# Reading the interface of a minibinder and a CoA-binding domain

A leucine in a loop of the target lies against two helices of the starting binder, with charged residues nearby. The target is a CoA-binding domain-containing protein from Actinobacteria bacterium IMCC25003, and the binder has 63 residues. All structures and binding effects here are computed predictions, not laboratory measurements.

Target sequence: MSKVITSDNEIAELLSKTKRVAVVGISDKDERPSNGVSRWLLAHSHLDLYFVNPALTTVLGKPCYPSLRDIPVDIDMVDIFRKVSDIPAVVDEAIEIGASSIWIQLGLVDDASAARAVDAGLDVVMDLCIKVEYDRLKSVISPQE

Starting binder: GLSNRERDRIYRYFYRLYRQLREAARRGEIPEEAVEEFAEAVQNGWLSREEAERLKRRLLRRR

This is the structural model for those sequences.
């Protein structure tokens, strides 16, 4: 049953079953959290990253897609770095492409969008940094096939 | 290097400071931009404990 996830065990379980993550709002600037977090995940996690930013065609040595709909593979999780006012539209797209979960990064809170994602059957993590949680919980994350 | 327990304690400490700022913003005492600034610093991993405390105190004074 889908929900907003808050416990360490549930976060670790979600990360364990996640493989393909779409990073929405990726920046090519080193000082932006979306860039640094993504670099860390590429180096230290089992996650396979797909980047979304309509202003970029490449980032971090990988393709960058104009939208979630343009990614040519199924996506498990949508990781959101966009400002709060953009979150509703990103959630709509995450639901449309059949993602299983969304992650709304630290500092970003949109309770209405989180509730709507849950109602659509997605698990939600909100107002936490995926890098911090992965690093904290690495000893109990067990990547699934 | 830091042990896993030490890293966990530091992250939890940063989250505690962050939650104090979030609550202040919820009460209308500081702007949301201040919360976002601290969140960015945590995500970028640039802060020592002392720097995090100084940043929190500075952002709370922006009321």
């Amino acid at each position: 049953m889908s929900k907003v996830i808050t416990s360490d065990n549930e976060i670790a379980e979600l990360l364990s079953k996640t493989k393909r993550v779409a990073v929405v709002g990726i920046s090519d600037k080193d000082e932006r959290p979306s860039n640094g977090v993504s670099r860390w995940l590429l180096a230290h996690s089992h996650l396979d990253l797909y980047f979304v930013n309509p202003a970029l065609t490449t980032v971090l040595g990988k393709p960058c897609y104009p939208s979630l709909r343009d990614i040519p593979v199924d996506i498990d999780m949508v990781d959101i770095f966009r400002k709060v006012s953009d979150i509703p539209a990103v959630v709509d797209e995450a639901i449309e492409i059949g993602a299983s979960s969304i992650w709304i990064q630290l500092g970003l809170v949109d309770d209405a969008s989180a509730a709507r994602a849950v109602d659509a059957g997605l698990d939600v993590v909100m107002d936490l940094c995926i890098k911090v949680e992965y690093d904290r919980l690495k000893s109990v994350i067990s990547p699934q096939e | 290097g830091l042990s896993n327990r030490e890293r966990d304690r530091i992250y939890r400490y940063f989250y505690r400071l962050y939650r104090q700022l979030r609550e202040a913003a919820r009460r209308g005492e500081i702007p949301e931009e201040a919360v976002e600034e601290f969140a960015e610093a945590v995500q970028n991993g640039w802060l020592s404990r002392e720097e995090a405390e100084r940043l929190k105190r500075r952002l709370l004074r922006r009321r």

That leucine is target Leu106. Each mutant carries substitutions in the current lead, which is initially the starting binder.

## 1. E40Y/Q43N

In binder helix 2, Glu40 rests on target Pro33, while Gln43 touches target Pro33, Leu106 and Cys129 and hydrogen-bonds to Gln105. What follows from E40Y/Q43N?

Result: The calculation strongly disfavors the pair, finding no reliable binding arrangement. Either the added ring or the shortened amide could be responsible.

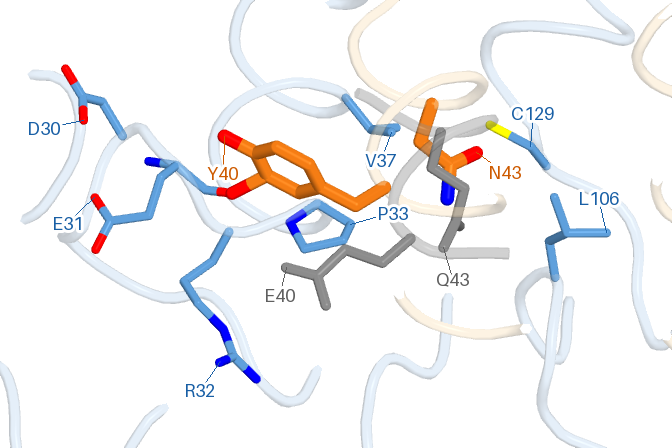
E40Y/Q43N near target Pro33, Leu106 and Cys129, with old side chains gray, new ones orange and target residues blue. In every panel, a dashed line is a polar contact in that particular model; the text follows the consensus of the predictions, so the two can differ.

## 2. Q43V

Binder Gln43 reaches target Pro33, Gln105, Leu106 and Cys129. How does valine fare there?

Result: The modelled interaction gets much weaker, and the binder's placement becomes uncertain. Short, branched valine probably lacks the necessary reach, and its side chain cannot hydrogen-bond.

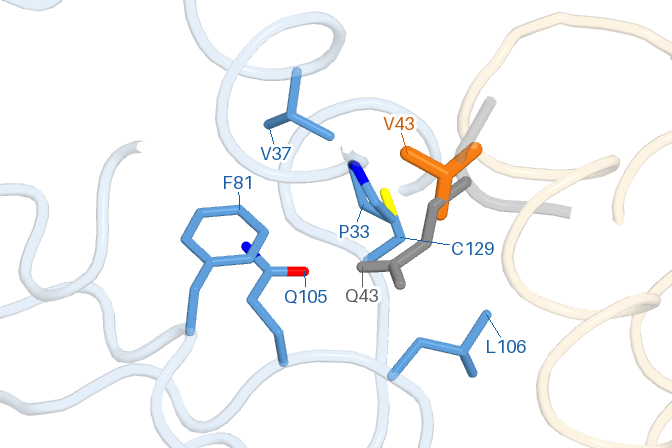
Q43V beside target Pro33, Gln105, Leu106 and Cys129.

## 3. Y18I

Tyr18, in binder helix 1, lies against target Leu106, Gly107 and Asp127, hydrogen-bonding to Asp127 and the Gly107 backbone. What does isoleucine do here?

Result: Y18I is predicted to destabilize the complex greatly. No dependable pose emerges, plausibly because both the flat ring and its hydroxyl are gone.

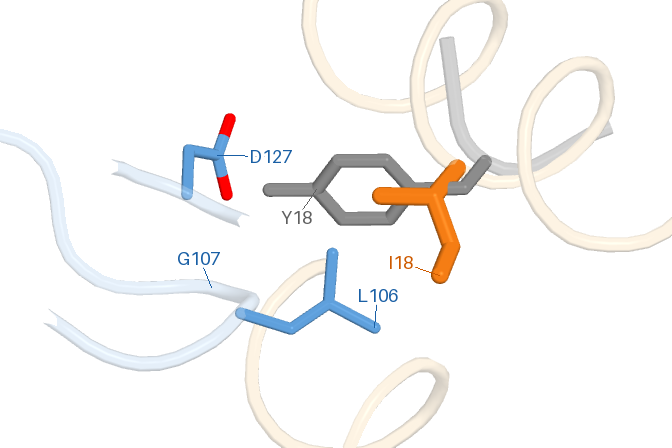
Y18I overlaid on the earlier pose, with target Leu106, Gly107 and Asp127.

## 4. D8E/Q43M/N44R

Binder Asp8, in helix 1, pairs with target Arg136. In helix 2, Gln43 hydrogen-bonds to target Gln105, while Asn44 touches target Pro33 and bonds to the Glu31 backbone. How does D8E/Q43M/N44R compare?

Result: It is computed to be unfavorable. Binder Glu8 keeps the salt bridge but approaches the like-charged target Asp8. Met43 keeps its packing without the hydrogen bond, and Arg44 does the reverse. Any of these could contribute.

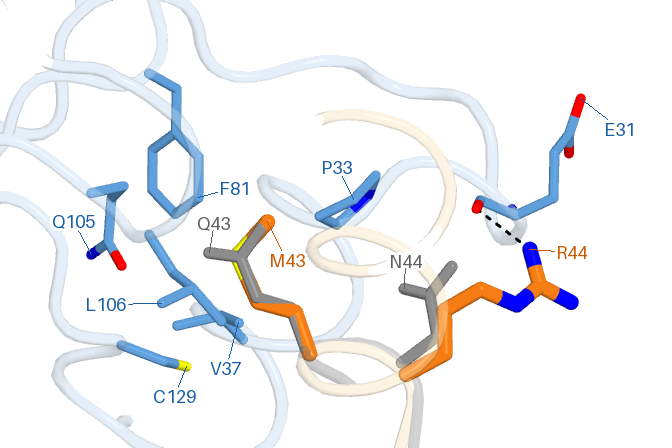
Q43M/N44R with target Glu31, Pro33, Gln105 and Leu106.

## 5. Y15N

Tyr15, in binder helix 1, nestles among target Leu106, Leu128, Val132 and Glu133, hydrogen-bonding to Glu133 and the Cys129 backbone. What happens with asparagine?

Result: By the model, this mutant is far less likely to bind and has no clear docking position. A small amide probably cannot both cover the hydrophobic patch and reach the polar partners.

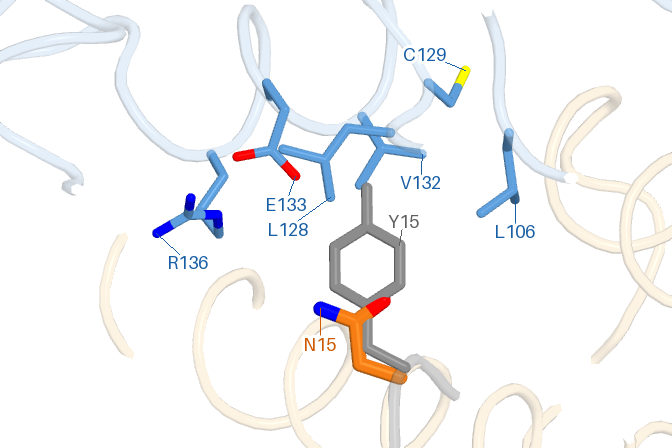
Y15N among target Leu106, Leu128, Val132 and Glu133.

## 6. R22L

Arg22, in binder helix 1, forms a salt bridge with target Asp127 and a hydrogen bond to the Gly107 backbone. How does leucine compare?

Result: R22L is computed to be highly unfavorable, leaving the pose unresolved. Leucine can supply neither polar interaction, which likely explains the loss.

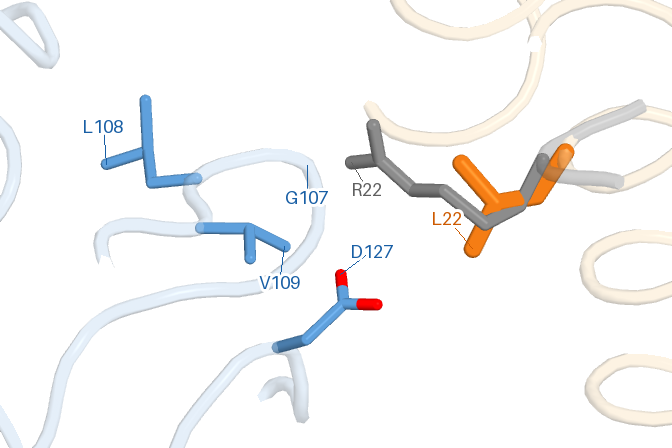
R22L near target Gly107 and Asp127.

## 7. Y15K/A39Y/Q43M

Binder Tyr15, Ala39 and Gln43 all touch target Leu106, the latter two from helix 2. What is the effect of Y15K/A39Y/Q43M?

Result: The modelled interaction weakens sharply, with no trustworthy arrangement. Losing the ring at 15 or crowding position 39 may matter, but the substitutions cannot be separated.

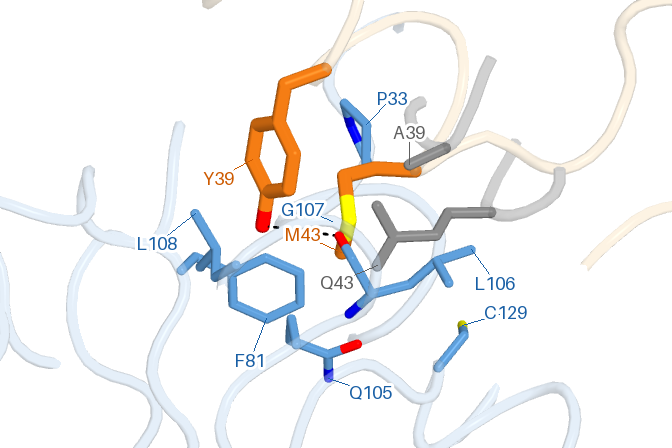
A39Y/Q43M with target Pro33, Leu106 and Gly107.

## 8. N4Q/N44L

Asn4, in binder helix 1, has no steady partner, while binder Asn44 touches target Pro33 and bonds to the Glu31 backbone. What does N4Q/N44L bring?

Result: The calculation favors this mutant, which becomes the current lead. Gln4 hydrogen-bonds to the target Arg136 backbone, Leu44 rests against target Glu31 and Pro33, and binder Asp8 gains packing against Arg136. Extra reach, nonpolar contact or both may help.

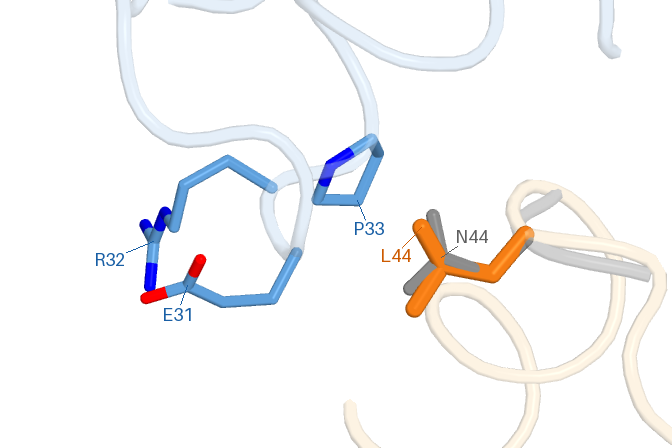
N44L beside target Glu31, Arg32 and Pro33.

## 9. Y11M/Q43N

Tyr11, in binder helix 1, contacts target Val132, Asp135 and Arg136, hydrogen-bonding to Asp135. Binder Gln43 retains its packing and now bonds to the target Leu106 backbone. How does Y11M/Q43N fare?

Result: Binding is much less likely, by the model, and no convincing pose appears. Removing the ring and shortening the amide could each loosen the fit.

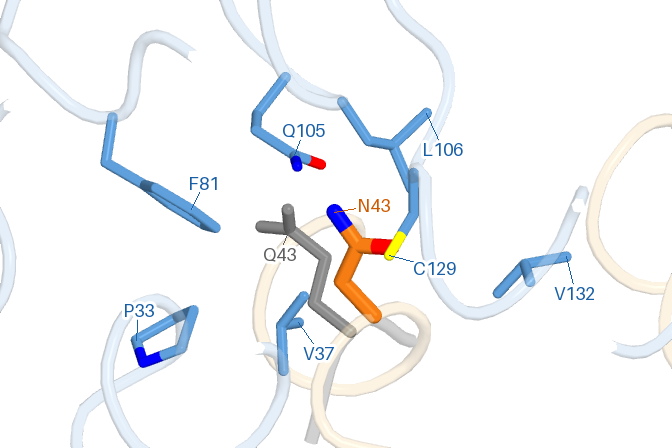
Q43N overlaid on the earlier pose, with target Pro33, Leu106 and Cys129.

## 10. Q4R/Y11M

Binder Gln4 bonds to the target Arg136 backbone, and binder Tyr11 spans target Val132, Asp135 and Arg136. What follows from Q4R/Y11M?

Result: The pair is predicted to destabilize the complex severely. Arg4 only grazes target Arg136 and Ser139, Met11 retains just target Val132, and binder Trp46 loses contact with target Glu31. The lost hydrogen bonds probably contribute.

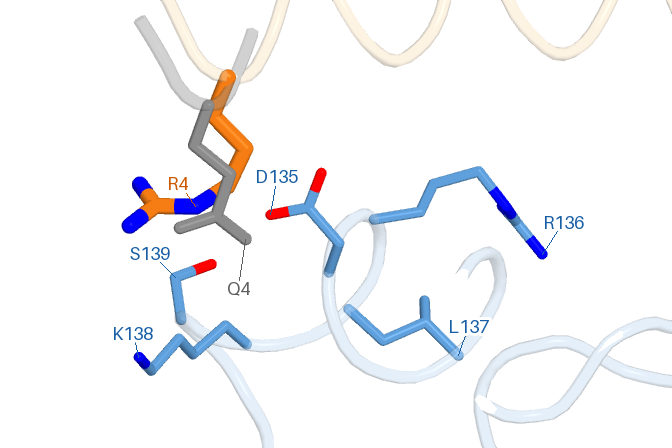
Q4R near target Asp135, Arg136 and Ser139.

## 11. Y15K/R22L/L44K

Binder Tyr15 covers the patch around target Leu128, Arg22 pairs with target Asp127, and Leu44 touches target Glu31 and Pro33. How does Y15K/R22L/L44K compare?

Result: It is heavily disfavored by the calculation, without a settled pose. R22L was damaging alone and may suffice, so the lysines cannot be judged individually.

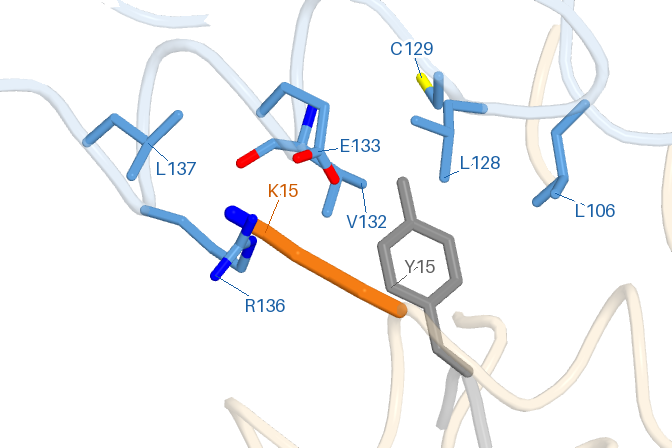
Y15K overlaid on the earlier pose, with target Leu106, Leu128, Val132 and Glu133.

## 12. E36K/W46K/E51T

In the binder, Glu36 of helix 2 brushes target Gly107, loop residue Trp46 leans on target Glu31, and Glu51 of helix 3 has no steady target contact. What does E36K/W46K/E51T do?

Result: The modelled interaction gets stronger, making this the current lead. None of the new residues steadily touches the target, and binder Arg22 loses its bond to target Gly107, so contacts do not explain the gain. Added positive charge might suit the site's acidic residues.

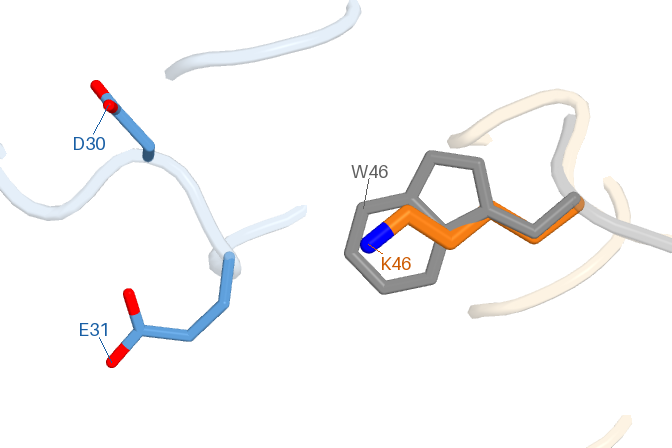
W46K near target Asp30 and Glu31.

## 13. K56Y

Lys56, in binder helix 3, makes no lasting target contact. What happens with tyrosine?

Result: K56Y is predicted to stabilize the complex and joins the current lead. Tyr56 also lacks a target partner, while binder Gln4 loses a bond to the target Ser139 backbone and binder Arg7 loses packing against target Asp135. The contacts leave this gain unexplained.

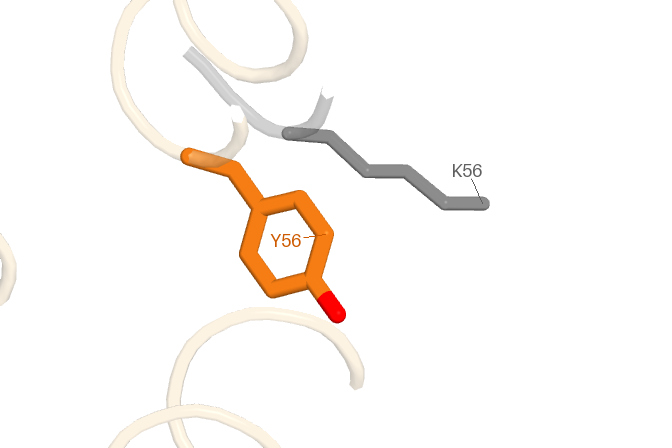
K56Y, with no target residue near enough to draw.

## 14. R12Y/R22K

Arg12, in binder helix 1, pairs with target Asp8 but lies near the like-charged target Arg136. Binder Arg22 pairs with target Asp127 and again bonds to Gly107. How does R12Y/R22K fare?

Result: This mutant is computed to be very unfavorable, with no reliable placement. Tyrosine cannot form a salt bridge, and lysine may not reproduce arginine's hydrogen bonding. Either could account for the loss.

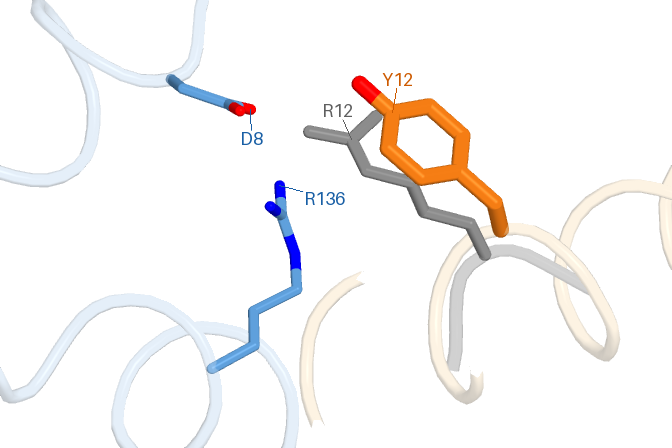
R12Y overlaid on the earlier pose, with target Asp8 and Arg136.

## 15. Y18Q

Binder Tyr18 lies on target Leu106 and hydrogen-bonds to Gly107 and Asp127. What does glutamine do here?

Result: The mutant is less likely to bind, by the model. Gln18 only skims those residues. Together with Y18I, this suggests the position needs both broad packing and a well-placed polar tip.

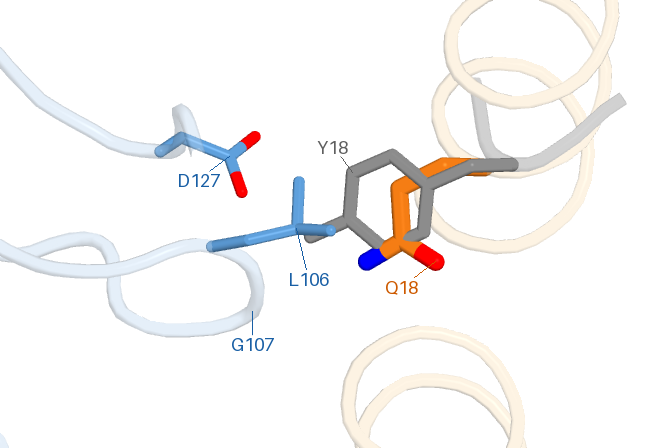
Y18Q with target Leu106, Gly107 and Asp127.

## 16. Q4D/R19Y/V42F

In binder helix 1, Gln4 bonds to the backbone of target Asp135 and Arg136, and Arg19 grazes target Leu128. Val42, in helix 2, touches target Leu106. What follows from Q4D/R19Y/V42F?

Result: The calculation strongly disfavors it and yields no dependable pose. Aspartate may fall short of the backbone, or phenylalanine may crowd Leu106, but no substitution is isolated.

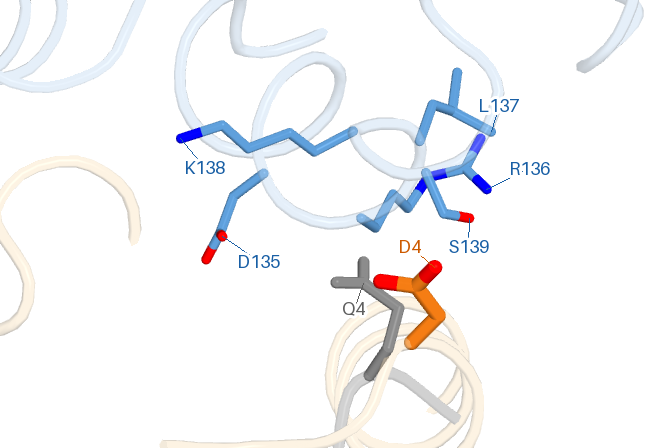
Q4D overlaid on the earlier pose, with target Asp135, Arg136 and Ser139.

## What this target wants from a binder

The best design is mutant 13, carrying N4Q/E36K/N44L/W46K/E51T/K56Y. By the model, it is far more likely to bind than the start, and its interface is predicted with confidence.

Final binder: GLSQRERDRIYRYFYRLYRQLREAARRGEIPEEAVKEFAEAVQLGKLSRETAERLYRRLLRRR

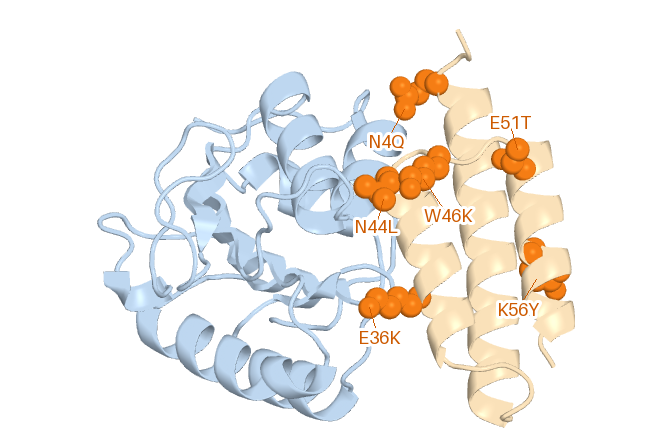
The final complex, with the target pale blue, the binder pale orange and side chains changed from the start as orange spheres.

On binder helix 1, the predictions favor tyrosines at 15 and 18, combining packing with hydrogen bonds, and arginine at 22 opposite target Asp127. On helix 2, they favor the long, polar Gln43. Single substitutions support each of these choices.

Evidence for binder Gln4, Tyr11, Arg12 and Leu44, and for compact Ala39 and Val42 against target Leu106, comes from combined substitutions. Binder Arg7 and Asp8 complete the charge pairing with target Asp135 and Arg136.

The predictions argue against replacing the central tyrosines with smaller side chains, shortening Gln43 or removing salt bridges, and more tentatively against adding bulk beside target Leu106. They favor keeping that core while varying the rim and positions outside the interface.